Designing a minibinder against a DUF1492 domain-containing protein

This site asks a binder to cover a greasy surface while satisfying the polar groups around it. The target, a DUF1492 domain-containing protein from Bacillota, presents leucines, isoleucines and valines on its helices, interspersed with lysines, acids and amides that give up water reluctantly unless offered another partner.

The target sequence is: MKNTSITNNITFENNKKLKNKIEKLLIAYRKIDFYISDRLESIVEYLNQVDLNNVKNIIIIFNIDLEDDIDDIKKEQFKNNNYTLYLKIMDVTLAKLDKYPDKGKVYAEIIRLKYFEKEKHCNERISEIICVSRSTYYRYLKQANIAFGEILFNYIIPEIESMLQENEVDKN

The starting design, an 82-residue minibinder, is: MSLYELRMLVERQKKVAKKVRNEKERRKLTFSLQLIRLFYKDSLNADEEVVRLLEEAIRKTGDPQAAVEVAERAVEVAEALQ

In silico complex, binder last:
Amino acid sequence: MKNTSITNNITFENNKKLKNKIEKLLIAYRKIDFYISDRLESIVEYLNQVDLNNVKNIIIIFNIDLEDDIDDIKKEQFKNNNYTLYLKIMDVTLAKLDKYPDKGKVYAEIIRLKYFEKEKHCNERISEIICVSRSTYYRYLKQANIAFGEILFNYIIPEIESMLQENEVDKN
Amino acid sequence: MSLYELRMLVERQKKVAKKVRNEKERRKLTFSLQLIRLFYKDSLNADEEVVRLLEEAIRKTGDPQAAVEVAERAVEVAEALQ
Repeated sequence: MKNTSITNNITFENNKKLKNKIEKLLIAYRKIDFYISDRLESIVEYLNQVDLNNVKNIIIIFNIDLEDDIDDIKKEQFKNNNYTLYLKIMDVTLAKLDKYPDKGKVYAEIIRLKYFEKEKHCNERISEIICVSRSTYYRYLKQANIAFGEILFNYIIPEIESMLQENEVDKN
Repeated sequence: MSLYELRMLVERQKKVAKKVRNEKERRKLTFSLQLIRLFYKDSLNADEEVVRLLEEAIRKTGDPQAAVEVAERAVEVAEALQ
């Protein structure tokens, strides 16, 4: 039996650093979305961001250790007009979570209300909207962040990285 | 991904396909179509026939014009579902 499954379990479920990274990425969503709220500019930039080099740059952001400053995300996004692509990667991750079995819809609703909607909802208000106790809400929020991060880092990002590798021009 | 975004992205790929001159540009087209499929297939209202057509378009990028014609059919199917 190879050690692959043991290593995978250790890296995701118990890594406090990864959980903190996921929340920083989620917090950045609203700030970036607000920054490009002028829809006309976003449409033009979106059409230009379906480009291999721009995707490489955005994937770097997801692979960087974000312990320091959320403003680093915004600064890197400015350089290459990657704002819409960042938002699209996060949006598709949320949509995948919404389809996830069991509590996927509840988890997606929590993340949408807390991080994605233009109006920021406090935790108490979200627990009221989804009709659960505060203790249940905080447990669900933690589970939702973990599930979102697992979908993002185990499915979405690797699939994009595979597509990049498949289509990269050889140095030969 | 909204229907408007899908239409606009495919229209861009039609322009890209006209300019494909080498393998690097062909792979850029393939990558762009793969990304469009990824964003579409996991959207809440994704249609299976649209996904199938986008996958066919990806397989046909050896002939860029044929690939984007299939991608156009995918958008037409998606538009017809509204």

All structures and outcomes here are computed predictions about the interface, and none is measured. Each round mutates the best design so far, which I call the parent.

We begin with F39W in the binder's second helix, where phenylalanine lies against target L85, K88, I89 and V92. The mutation is predicted to make the binder bind far worse. The variant cannot be placed reliably on the target, so there are no contacts to explain why, and the parent stands.

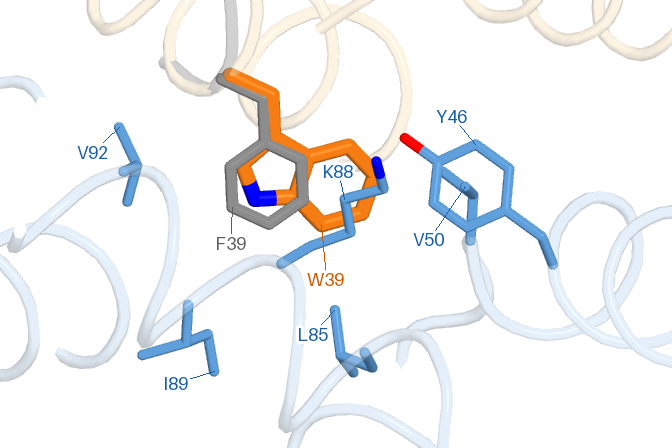
F39W is overlaid on the parent's pose near target L85, K88, I89 and V92, with the old side chain gray, the new one orange and target residues blue. Here and below, any dashes link polar atoms that lie close in one sampled model; the text goes by what most predictions agree on, which may be fewer bonds.

Round two is Y4W, in the first helix, where tyrosine touches target I43. Predicted binding stays about where it was, and Y4 is kept. The tryptophan finds no lasting partner, suggesting that the I43 contact contributes little.

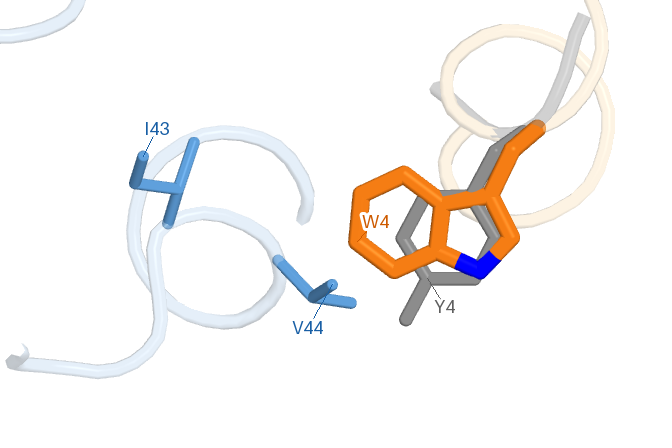
Y4W is shown with target I43 and V44.

R27Q changes a second-helix arginine that rests on target N167 and hydrogen-bonds to the backbone of E168. The complex is likely looser than the parent's, so R27 stays. Glutamine still touches N167 but loses the hydrogen bond. Arginine's reach and positive charge probably suit this acidic stretch of the target.

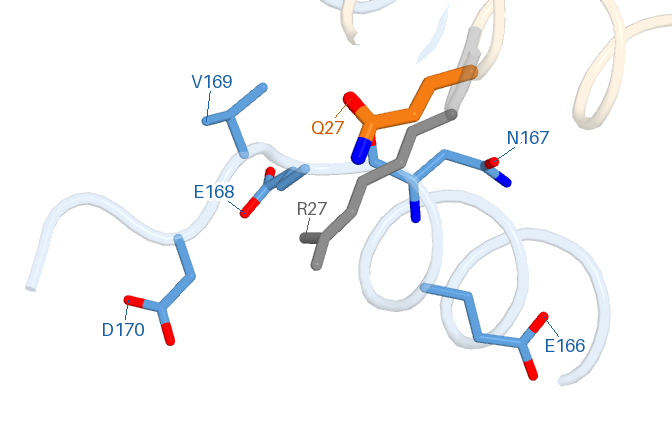
R27Q is shown with target N167, E168 and D170.

R37M replaces another second-helix arginine, one with no consistent target contact. With it, the binder is expected to bind much less tightly, and the mutation is dropped. Methionine does not engage the target either, but binder R27 loses its bond to target E168, and binder T30 leaves target N167. The effect looks indirect, and the contacts do not reveal its cause.

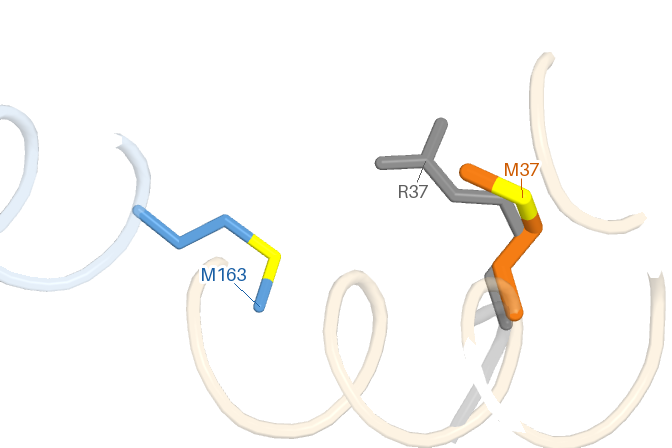
R37M is shown with target M163.

Next is D42M, at the end of the second helix, where aspartate forms a salt bridge with target K96 and a hydrogen bond with Y155. Modelled binding is essentially unaffected, and the parent is retained. Methionine lies against target V92, K96 and I156, while binder K41 loses its polar links to target Y155 and E159. New nonpolar contact may roughly repay the lost bonds.

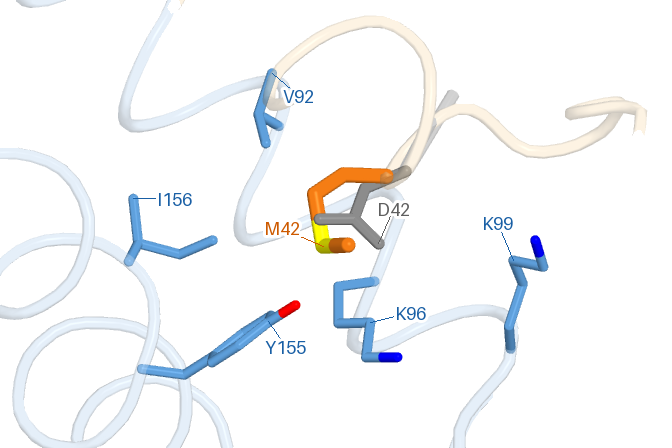
D42M is shown with target V92, K96, Y155 and I156.

E5V alters a first-helix glutamate that leans on target Y46 and pairs with K88. This sequence is predicted to bind far more loosely and is set aside. Valine holds no target contact, and the salt bridge from binder K41 to target E159 also goes. Losing the charge partner for K88 is a plausible cause, as is valine's modest helix propensity.

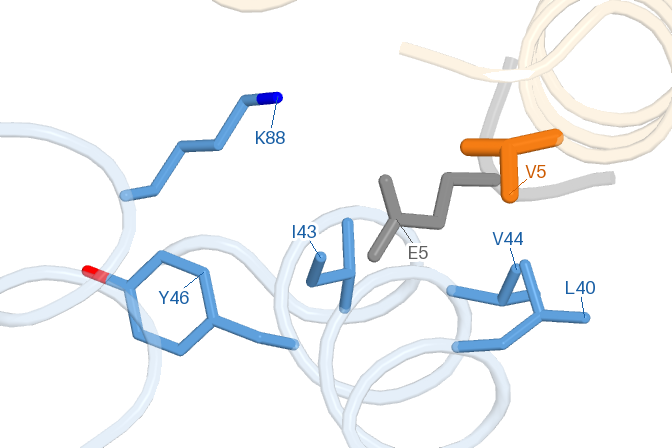
E5V is shown with target Y46 and K88.

R27Y returns to the arginine beside target N167 and E168. In the prediction it makes the binder bind far worse, so arginine remains. Tyrosine touches target N167, D170 and K171 without the backbone hydrogen bond, and binder K24 and T30 come away from target V169 and N167, respectively. As with glutamine, contact alone seems a poor substitute for arginine's polar interactions.

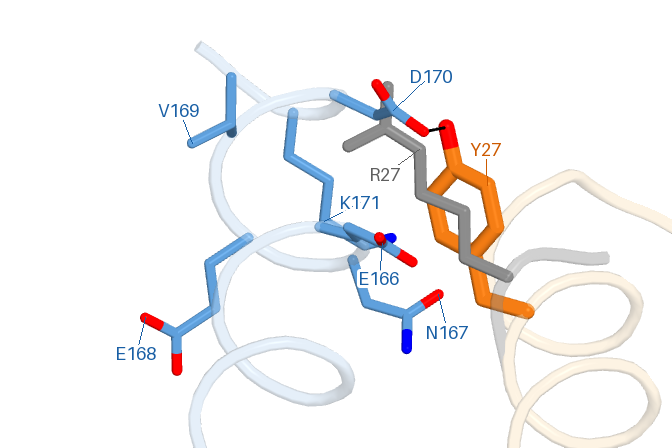
R27Y is shown with target N167, E168, D170 and K171.

F31Y adds a hydroxyl to a second-helix ring nestled among target L52, V55, M163, L164 and N167. Computed binding goes down sharply, and F31 is kept. No dependable bound arrangement emerges, so I can only infer that this largely nonpolar pocket dislikes extra bulk or polarity.

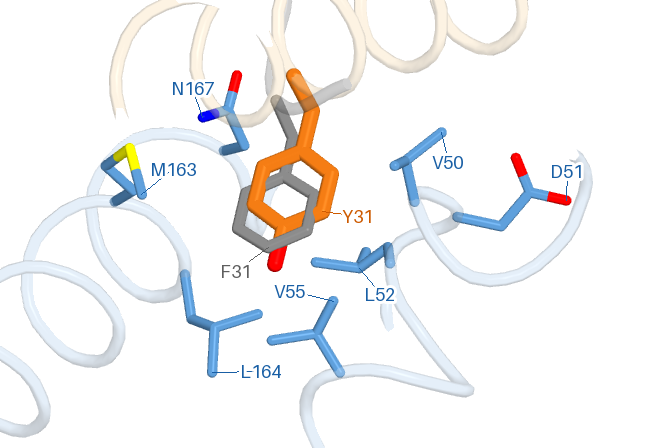
F31Y is shown with target L52, V55, M163 and L164.

E5T revisits the glutamate that meets target Y46 and K88. This complex is likely much looser, and the parent carries on. Threonine makes no persistent contact, and binder R12 loses its hydrogen bond to target N48. New second-helix contacts with target V50 and E166 apparently do not compensate. Like valine, threonine is short, uncharged and beta-branched, so these variants cannot separate the roles of charge and shape.

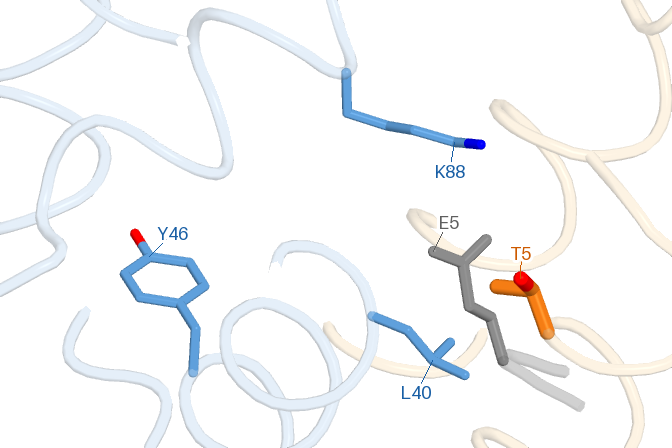
E5T is shown with target L40, Y46 and K88.

R12Y replaces a first-helix arginine that lies on target L47 and hydrogen-bonds to N48. The binder is expected to bind about as tightly as before, and R12 stays. Tyrosine keeps only the L47 contact, while binder M8 and F39 pick up target I43 and Y46, respectively, perhaps offsetting the missing bond.

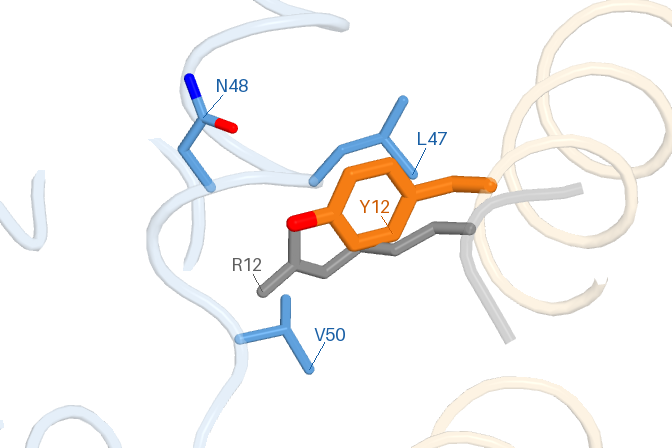
R12Y is shown with target L47, N48 and V50.

D42E adds one methylene to the acid that bonds to target K96 and Y155. Predicted binding improves, and this variant becomes the parent. Glutamate preserves both bonds, lies against target V92, K96 and Y155, and adds a salt bridge and a backbone hydrogen bond to K99. Binder L44 gains target A95, although binder L38 and K41 lose target E159, and K41 also loses Y155. The likely advantage is combining packing with polar bonding, where aspartate and methionine each offer only one.

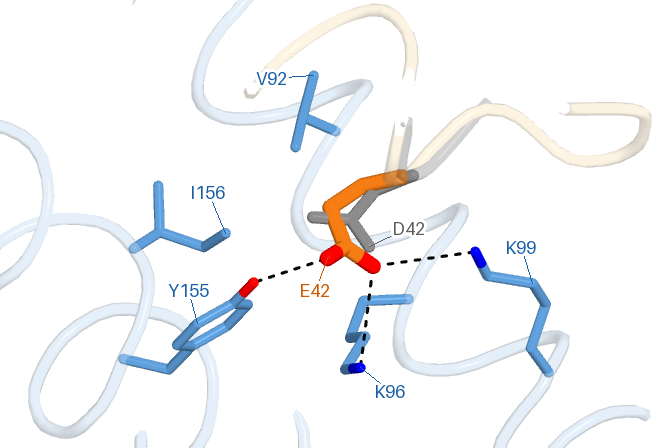
D42E is shown with target V92, K96, K99 and Y155.

F39W is now made in the E42 parent, where phenylalanine still contacts target L85, K88, I89 and V92. This sequence is predicted to bind more tightly and becomes the parent. Tryptophan keeps K88 and V92 but trades L85 and I89 for target I43 and L47. Binder Y4, E5 and M8 all gain target L40, while binder F31, L35 and L44 lose target N167, V50 and A95, respectively. The broader ring seems to reseat the binder. Since the same mutation fares so badly alongside D42, its benefit depends on position 42, though the contacts do not show how.

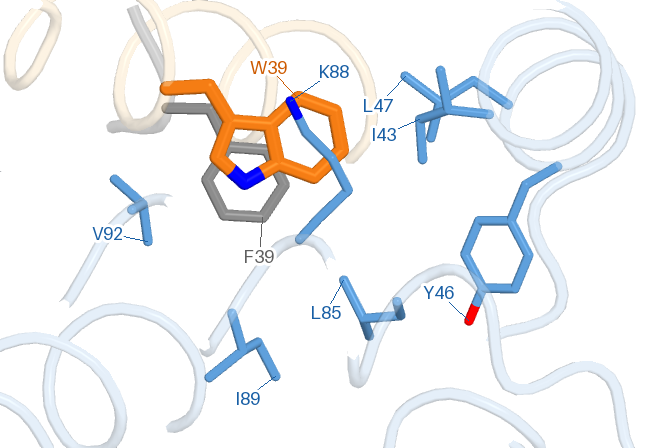
F39W in the E42 parent is shown with target I43, L47, K88 and V92.

E42N puts a shorter, neutral amide in place of the glutamate, which now touches target V92, K96 and Y155 and bonds to the latter two. The binder is predicted to bind much as before, so E42 is retained. Asparagine keeps that packing and the Y155 hydrogen bond without the K96 salt bridge, and binder L38 regains target E159. In this parent, the charge appears dispensable.

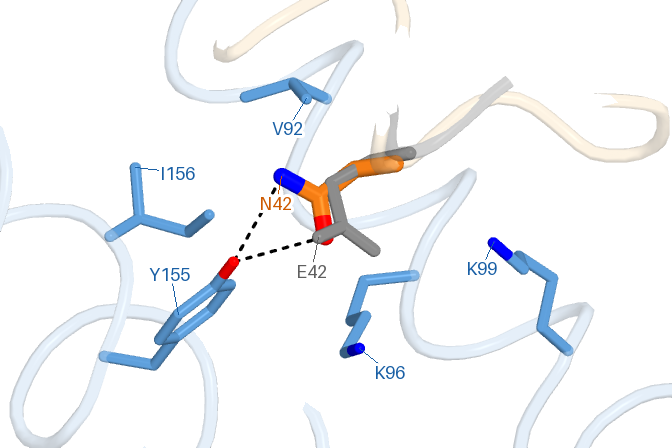
E42N is shown with target V92, K96 and Y155.

F31W enlarges the ring that now sits among target V50, L52, V55, M163 and L164. Modelled binding falls steeply, and phenylalanine stays. Tryptophan touches the same residues, but binder R12, Q13 and V16 lose their links to target E45, L47 and N48, respectively. Extra bulk may lever the first helix away, which would fit the poor tolerance for tyrosine here.

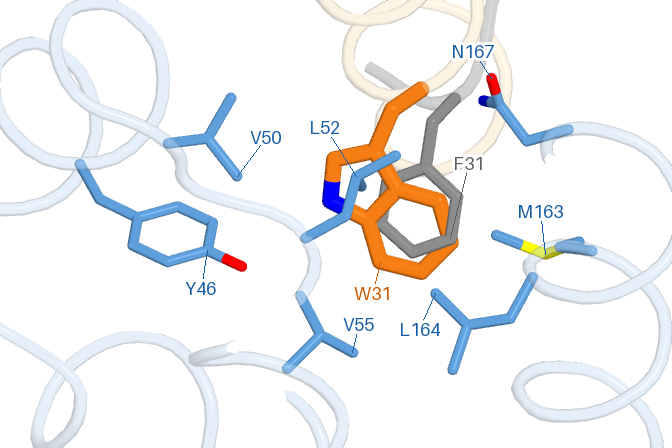
F31W is shown with target V50, L52, V55, M163 and L164.

W39I puts an aliphatic side chain where tryptophan meets target I43, L47, K88 and V92. The complex is likely far looser than the parent's, and W39 is kept. Isoleucine reaches only V92, and binder Y4, E5 and M8 all leave target L40, although some earlier contacts return elsewhere. It is probably too small to span the target helices as an aromatic ring can.

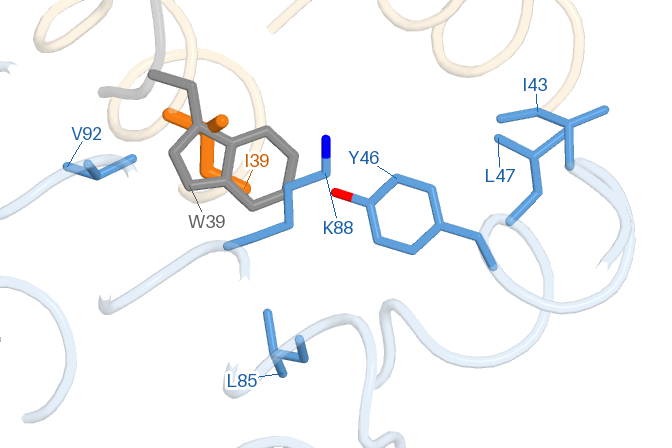
W39I is shown with target I43, L47, K88 and V92.

The best design carries D42E and F39W, has a confidently modelled interface, and is predicted to bind far better than the start. Its sequence is: MSLYELRMLVERQKKVAKKVRNEKERRKLTFSLQLIRLWYKESLNADEEVVRLLEEAIRKTGDPQAAVEVAERAVEVAEALQ

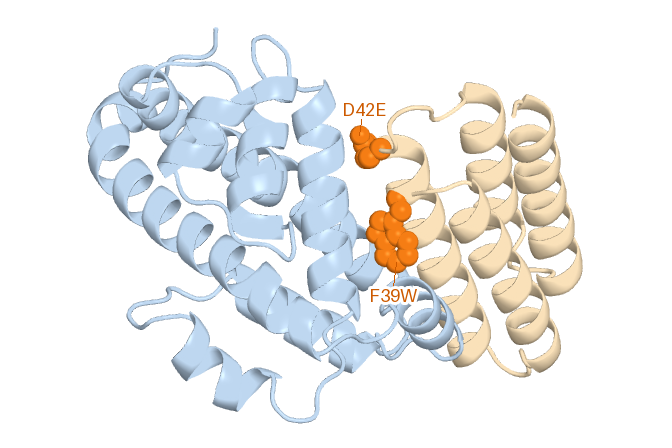
The whole final complex is shown with the target pale blue, the binder pale orange, and the side chains changed by F39W and D42E as orange spheres.

For this target, the predictions favor two aromatic anchors on the binder's second helix. Position 31 wants phenylalanine in the pocket around target L52, V55, M163 and L164, with neither tyrosine nor tryptophan tolerated. Position 39 does best with tryptophan reaching from target I43 and L47 to K88 and V92, provided position 42 is not aspartate. That position favors a side chain that both packs near target V92 and K96 and hydrogen-bonds to Y155, as glutamate and asparagine do.

Around these anchors, the predictions favor keeping binder E5 opposite target K88, binder R27 beside the target's acidic loop, and binder R37 despite its lack of a steady partner. Binder positions 4 and 12 look more forgiving, though each is tested only in the starting design. The changes to avoid are short branched residues at 5 or 39, neutral replacements at 27, methionine at 37 and added bulk at 31.